# Mutating an antibody Fv against an Agrobacterium DUF982 protein

The target is a DUF982 domain-containing protein from Agrobacterium: MSGPSARWSAPVEFNFPSNGSYEVGGPFEALVHMTEQWPAVQGPNFVRARSACRAALAGHKSVDDARTAFEAAVAEARHRH

The starting Fv, with heavy (H:) and light (L:) chains each numbered sequentially: VH: QVQLQESGPGLVKPSETLSLTCTVSGFPVSSADNHWVRQAPGKGLEWLGVISKSGSTNYNTPFTSRLTISVDTSKNQFSLKLSSVTAADTAVYYCARDLKATIHHWGQGTLVTVSS VL: EIVLTQSPDFQSVTPKEKVTITCRASQSVVIYVHWYQQKPDQSPKLLIKHIKILLSGIPSRFSGSGSGTDFTLTINSLEAEDAATYYCQQYEKKPYTFGQGTKLEIK

Modelled complex:
């Protein structure tokens, strides 16, 4: 299912040291999180995840591909922090 | 507590430059993107432009040749200059602060009338 | 440039009725659509960010929905204090733009 209500079969769970833990259940929530609560330094996986989540909301990419891209961006942000 | 307040002359003659200042308190002016928005009497909101945290500016298309937005970090202010004004530039001018991709905090607005 | 067209321009409404305001974008918008309320002689007030997220302190009778080019602000059970002009705004692409506004009055 596309659109703001689109959900992943399992949420992406993670934490950032200064912000506590998060549970992100779909591409809409991922974009909100990337807008409001992401670390200031952003790498190439952040750019790919934003693009993938936007495409999934538009119906042009699978929600599972967006989930994979978002997981990579989370890993990048945790590593670079 | 975040506050924005517009100041400047309320009356400007045609063909002259409209100059306004927004004084920011509660946070450093350079910690957010800062916007100018105007509203002609009885009309809707019109976005004029933004100055980013880095000092980069972006202006709405009709204003690209007439509008300058600048920042003065020592006074914690940002400013608007609009050249070659006409009666069509009569409006309430708002300064506003960006927060997480929203134009979130607004000044109370100041009316600028362009008249002979 | 993304043009936002609101409907209706004006509506006179009985208290406790449901109000629906639409905003149509000339190009697709992904999440950066916001709704503002402006009462006479006041600055605009942000009500809803990112299509459907209510700001703190905003009554739950307000809701937002939509995707793509079509977005909606809904007021379930209108109250007298909701008489105002409502604007949609896109933050997707510069230049940022507002809809022309929808004025709500109480009968």
């Amino acid at each position: 299912m596309s659109g703001p209500s689109a959900r992943w079969s399992a949420p992406v769970e993670f934490n950032f040291p200064s912000n506590g833990s998060y549970e992100v259940g779909g591409p809409f929530e991922a974009l909100v999180h990337m807008t409001e609560q992401w670390p200031a330094v952003q790498g190439p996986n952040f750019v790919r995840a934003r693009s993938a989540c936007r495409a999934a909301l538009a119906g042009h990419k699978s929600v599972d591909d967006a989930r994979t891209a978002f997981e990579a961006a989370v890993a990048e942000a945790r590593h670079r922090h | 507590q975040v506050q924005l307040q517009e100041s400047g002359p309320g009356l400007v003659k045609p063909s002259e430059t409209l100059s306004l200042t927004c004084t920011v308190s509660g946070f450093p002016v350079s910690s957010a993107d800062n916007h100018w928005v105007r509203q002609a009497p009885g009309k809707g909101l019109e976005w004029l432009g933004v100055i980013s945290k880095s000092g980069s500016t972006n202006y709405n298309t009709p204003f690209t040749s007439r509008l300058t937005i600048s920042v003065d970090t020592s006074k914690n202010q940002f400013s608007l200059k609009l050249s070659s004004v006409t009666a069509a530039d009569t409006a309430v001018y708002y300064c506003a602060r960006d927060l997480k991709a929203t134009i979130h905090h607004w000044g109370q607005g100041t009316l600028v009338t362009v008249s002979s | 440039e993304i043009v936002l067209t609101q409907s209706p321009d004006f509506q006179s409404v009985t208290p406790k009725e449901k109000v629906t305001i639409t905003c149509r974008a000339s190009q697709s918008v992904v999440i950066y659509v916001h709704w503002y309320q402006q009462k006479p002689d006041q600055s605009p007030k942000l009500l809803i960010k990112h299509i459907k997220i209510l700001l703190s302190g905003i009554p739950s009778r307000f809701s937002g929905s939509g995707s793509g080019t079509d977005f909606t602000l809904t007021i379930n059970s209108l109250e007298a204090e909701d008489a105002a002009t409502y604007y949609c705004q896109q933050y997707e692409k510069k230049p940022y733009t507002f809809g022309q506004g929808t004025k709500l009055e109480i009968k």

None of these antibodies has been made or assayed; every structure and outcome is a prediction.

Trial 1. With L:V30E, predicted affinity falls far below that of the starting design, which is the initial reference. In CDR-L1, L:Val30 rests against target Arg54 and Leu57, whereas the glutamate variant cannot be placed reliably on the target. An acid beside an arginine looks attractive, but it also brings charge next to a leucine. The position probably needs nonpolar contact more than another ion pair.

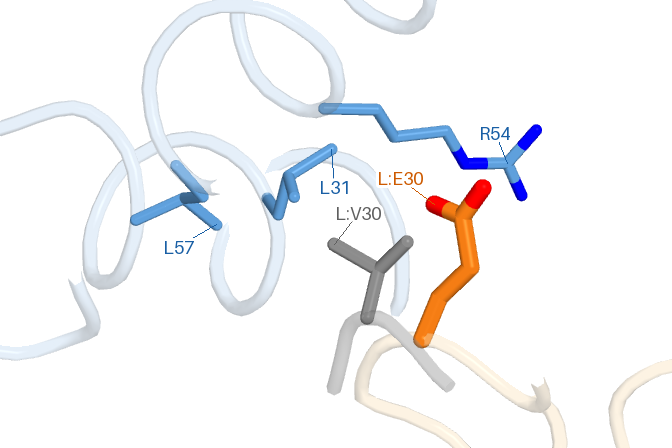
L:V30E beside target Leu31, Arg54 and Leu57, with the old side chain gray, the new one orange and target residues blue. These views use one predicted model apiece and draw its polar contacts as dashes; the description keeps to bonds found in a majority of the models.

Trial 2. L:H50S makes the Fv much less likely to bind, by the model. L:His50 in CDR-L2 does two jobs, touching target Val32 and hydrogen bonding to target Glu36. With serine, no dependable binding mode emerges. Serine can form hydrogen bonds too, but it is probably too short to reach the acid or cover the valine as the ring does.

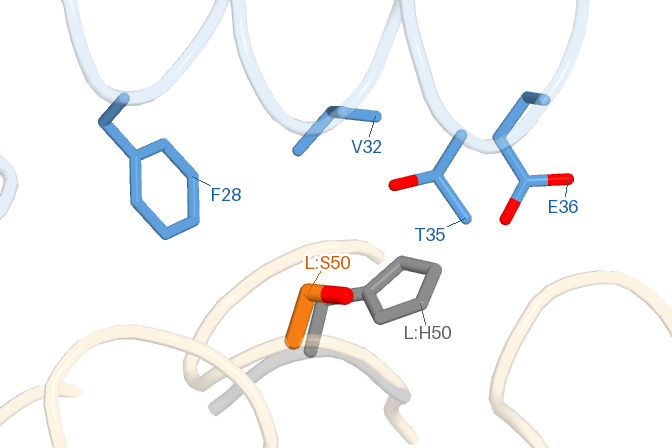
L:H50S with target Phe28, Val32, Thr35 and Glu36.

Trial 3. The L:E92M variant scores far below the reference. L:Glu92 in CDR-L3 forms a salt bridge with target Arg54, and methionine offers similar reach without the charge. The mutant's contacts are uncertain, but losing the ion pair is the simplest explanation.

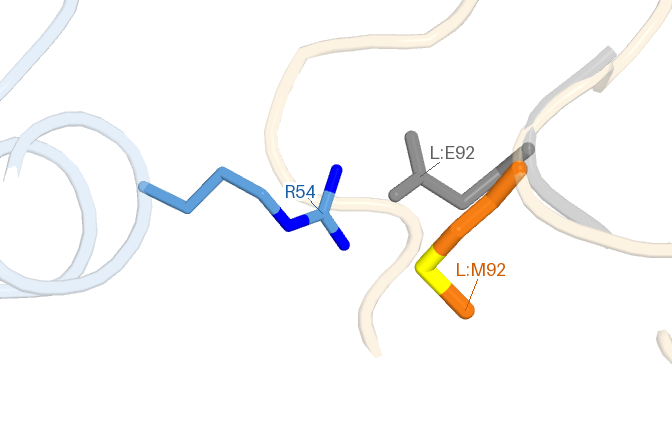
L:E92M near target Arg54, with the variant overlaid on the reference pose.

Trial 4. L:V30I and L:I51V go in together, and predicted affinity falls steeply. Position 30, against target Arg54 and Leu57, gains a carbon, while L:Ile51 in CDR-L2, which only grazes target Pro4 and Phe28, loses one. The resulting complex is too uncertain to read. Crowding at position 30 is plausible, though neither mutation is tested alone. The starting design remains the reference.

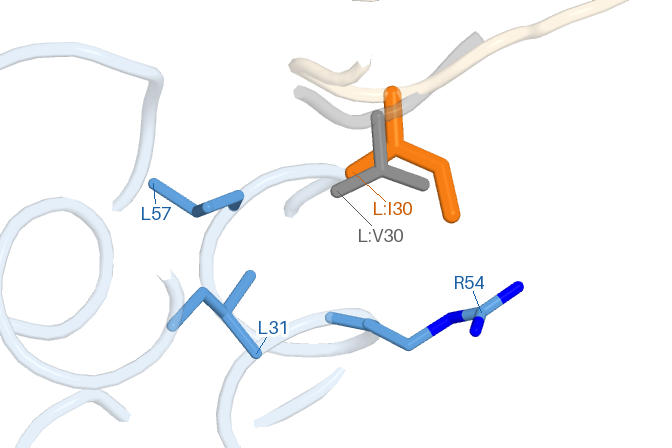
L:V30I with target Leu31, Arg54 and Leu57.

Trial 5. Combining H:L99H with L:Y32F makes the design more likely to bind, by the model. In CDR-L1, L:Tyr32 lies against target Thr35 and hydrogen bonds to it. Phenylalanine gives up that bond, keeps the packing and also meets target Leu31, suggesting that a wholly nonpolar ring suits this helical surface. Position 99 in CDR-H3 makes no lasting target contact as either leucine or histidine, but its share of the gain cannot be separated out. Elsewhere, H:Lys100 loses its hydrogen bond to the backbone of target Glu36, and L:Val30 loses touch with target Leu57, so a design can improve while shedding hydrogen bonds. Both mutations are carried into the new reference.

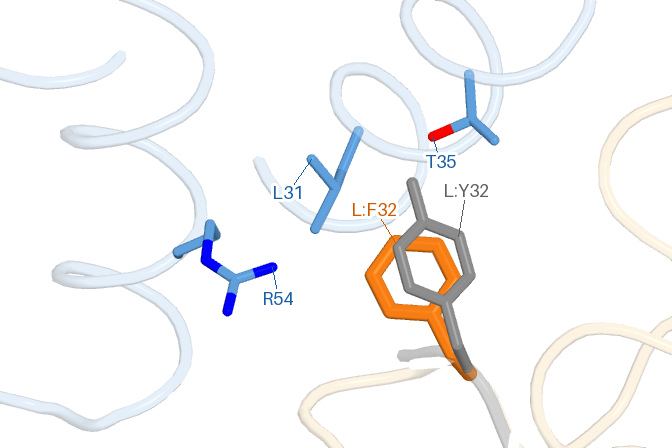
L:Y32F with target Leu31, Thr35 and Arg54.

Trial 6. The pair L:I51W and L:K52R scores far below the new reference. In CDR-L2, L:Ile51 has no stable contact with the target, while L:Lys52 leans on target Phe28. The model finds no convincing arrangement for the variant. Arginine preserves the positive charge, so the trouble may be shape, either its broader tip or a bulky tryptophan distorting the loop.

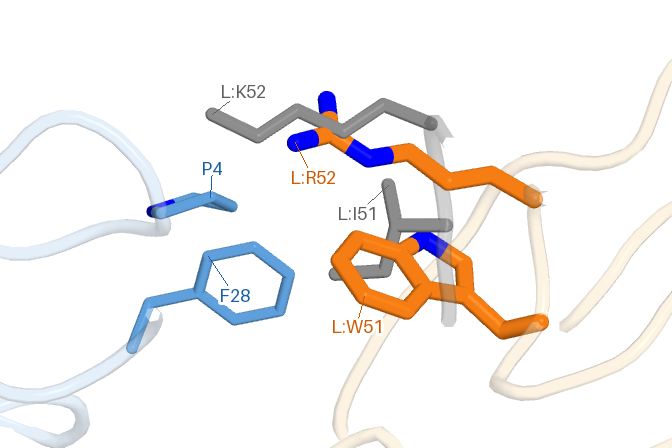
L:I51W and L:K52R with target Pro4 and Phe28.

Trial 7. With L:K52L and L:I53Y, predicted affinity falls sharply. Both original CDR-L2 side chains lie against target Phe28, and L:Ile53 also reaches target Val32. Leucine and tyrosine seem reasonable partners for a hydrophobic patch, yet the variant has no well-defined bound position. The tyrosine may be too large, or the branched leucine may fit worse than a flexible lysine.

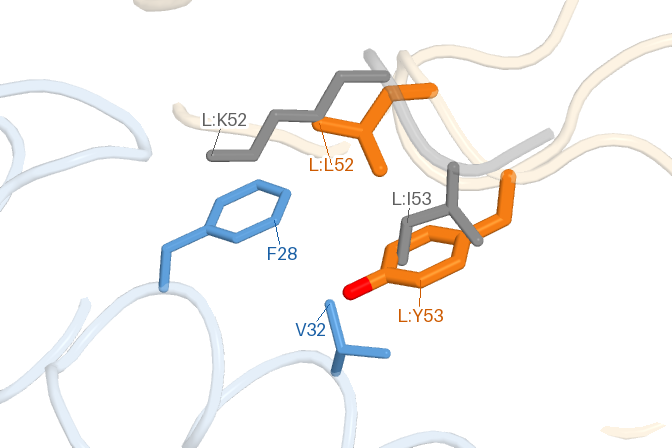
L:K52L and L:I53Y with target Phe28 and Val32.

Trial 8. At the same positions, L:K52D and L:I53D leave the Fv far less likely to bind, by the model. Aspartate is short and charged, with little hydrocarbon to replace the packing against target Phe28 and Val32. No trustworthy structure shows the new contacts, but stripping water from carboxylates against a nonpolar surface is likely to be costly.

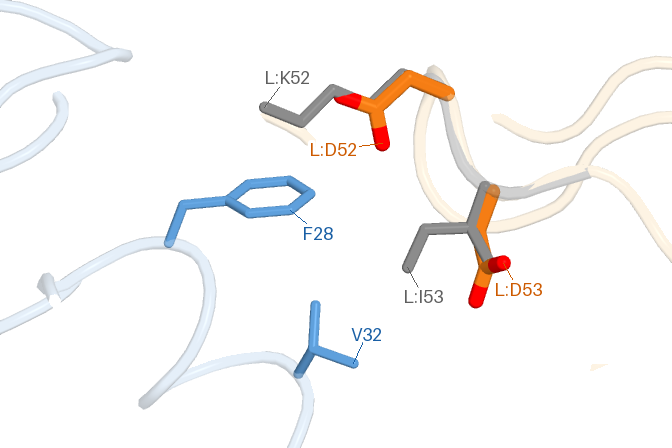
L:K52D and L:I53D near target Phe28 and Val32, with the variant overlaid on the reference pose.

Trial 9. H:H104K scores about level with the reference. Neither histidine nor lysine at this CDR-H3 position holds a contact with the target, which is consistent with the neutral result. The mutation is not carried forward.

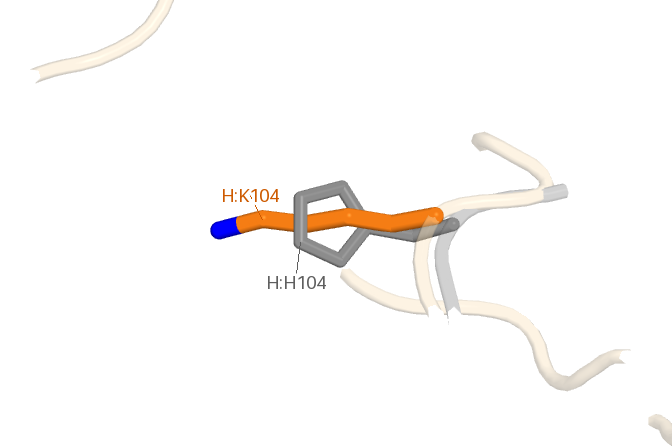
H:H104K, with no target residue near enough to draw.

Trial 10. L:I31W causes a large fall in predicted affinity. In the reference, L:Ile31 of CDR-L1 nestles against target Phe28 and Leu31; with tryptophan, the model cannot settle on a complex. Both side chains are hydrophobic, so size and shape are the likely problem. A broad, rigid indole may not fit where isoleucine does.

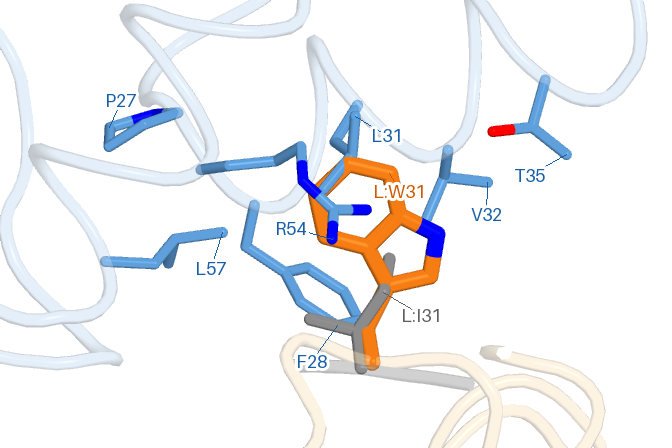
L:I31W overlaid on the reference pose, among target residues including Phe28, Leu31, Val32 and Leu57.

Trial 11. With L:E92W, the design is much less likely to bind, by the model. The salt bridge to target Arg54 is again removed, and the new contacts cannot be assigned. Tryptophan can stack against arginine in principle, but its result here, like that of methionine, suggests that the negative charge is what counts.

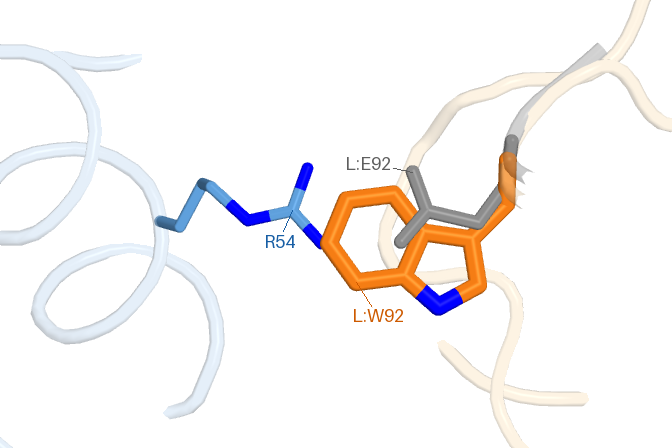
L:E92W near target Arg54, with the variant overlaid on the reference pose.

Trial 12. Together, H:K100N and L:E92Q score far below the reference. H:Lys100 in CDR-H3 lies against target Glu36, and asparagine is both shorter and neutral. Glutamine keeps nearly the shape of L:Glu92 but cannot form its salt bridge with target Arg54. The variant's placement is unreliable. The result agrees with the other replacements at position 92, although losing the lysine may also contribute.

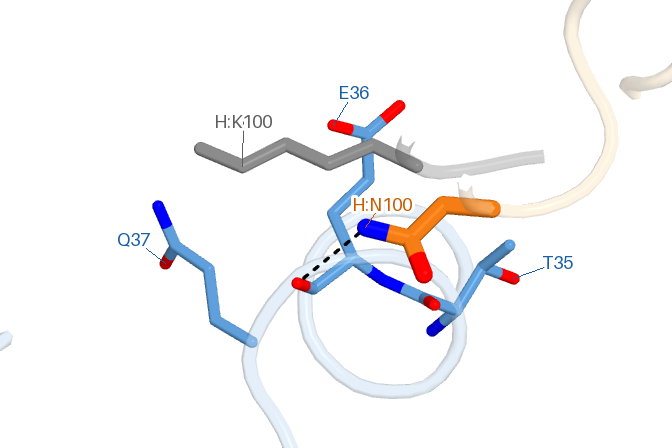
H:K100N with target Thr35, Glu36 and Gln37.

Trial 13. When H:K100R is paired with L:V30P, predicted affinity falls a long way. Arginine retains a positive charge at the position beside target Glu36. Proline replaces the valine touching target Arg54, restricts the backbone and removes an amide hydrogen, so it could reshape CDR-L1. With two mutations and no clear bound structure, that explanation stays tentative.

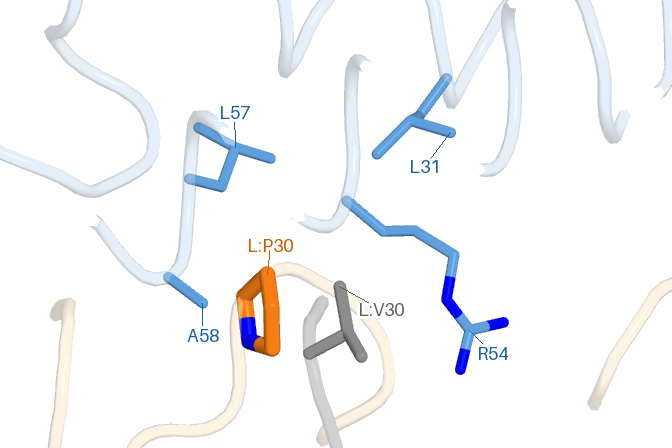
L:V30P with target Leu31, Arg54, Leu57 and Ala58.

Trial 14. L:K93S makes binding far less likely, by the model. L:Lys93 in CDR-L3 has no persistent target contact, yet the serine variant no longer docks convincingly. The contacts do not explain this, though an indirect effect on neighbouring L:Glu92 is possible.

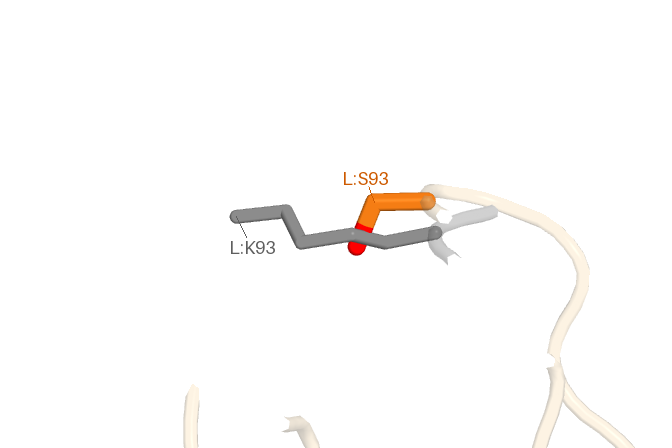
L:K93S, with no target residue near enough to draw.

Trial 15. With L:Y91N, predicted affinity rises greatly. Neither tyrosine nor asparagine at this CDR-L3 position engages the target consistently, so direct contacts do not account for the gain. The smaller side chain may let the loop carrying L:Glu92, or the loops beside it, settle more favourably. The mutation is kept, and this variant becomes the reference.

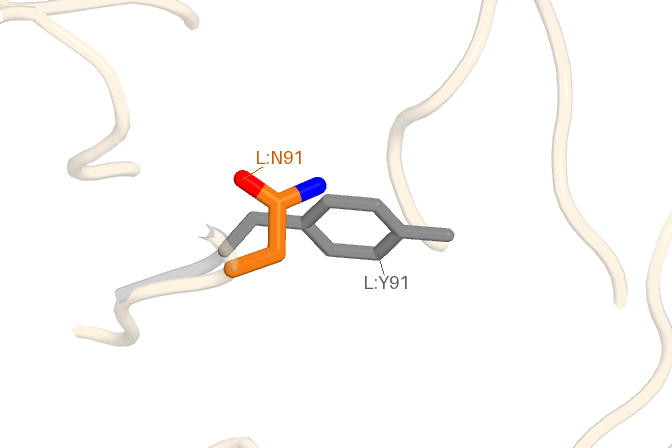
L:Y91N, with no target residue near enough to draw.

The best design overall carries H:L99H, L:Y32F and L:Y91N, and scores far above the start, with a confidently predicted interface: VH: QVQLQESGPGLVKPSETLSLTCTVSGFPVSSADNHWVRQAPGKGLEWLGVISKSGSTNYNTPFTSRLTISVDTSKNQFSLKLSSVTAADTAVYYCARDHKATIHHWGQGTLVTVSS VL: EIVLTQSPDFQSVTPKEKVTITCRASQSVVIFVHWYQQKPDQSPKLLIKHIKILLSGIPSRFSGSGSGTDFTLTINSLEAEDAATYYCQQNEKKPYTFGQGTKLEIK

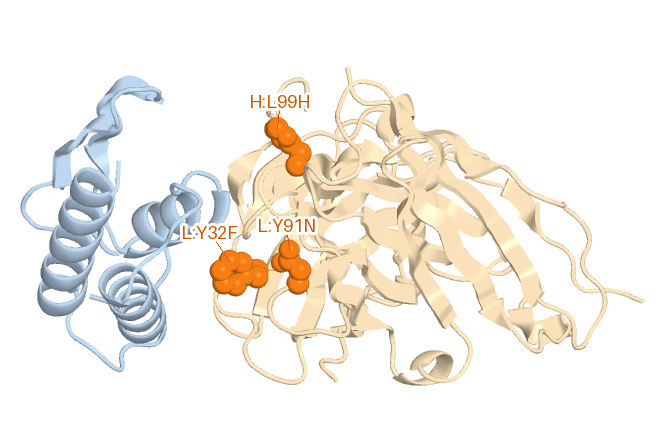
The whole final complex, with the target pale blue, the binder pale orange and side chains that differ from the start as orange spheres.

Against this target, the predictions favour a light chain that covers a hydrophobic helical surface with closely fitting side chains. L:Ile31 meets target Phe28 and Leu31, L:Ile53 meets target Phe28 and Val32, and the aromatic L:Phe32 covers target Leu31 and Thr35. Around them, the small L:Val30 touches target Arg54, the long, flexible L:Lys52 lies against target Pro4 and Phe28, and framework L:Ser67 also touches that proline.

The predictions also favour matched partners for two charged residues. Target Arg54 calls for an acid, supplied by L:Glu92. Target Glu36 takes a salt bridge from framework L:Lys49, packing from H:Lys100 and a hydrogen bond from L:His50, whose ring also lies against target Phe28 and Val32. Away from the direct contacts, asparagine is preferred to tyrosine at L:91, and lysine to serine at L:93.

By the model, the things to avoid are neutralizing L:Glu92, shortening L:His50 to serine, putting a bulky ring at L:31, and placing acids at L:30 or across L:52 and L:53. The hydrophobic patch appears to reward fit more than added bulk.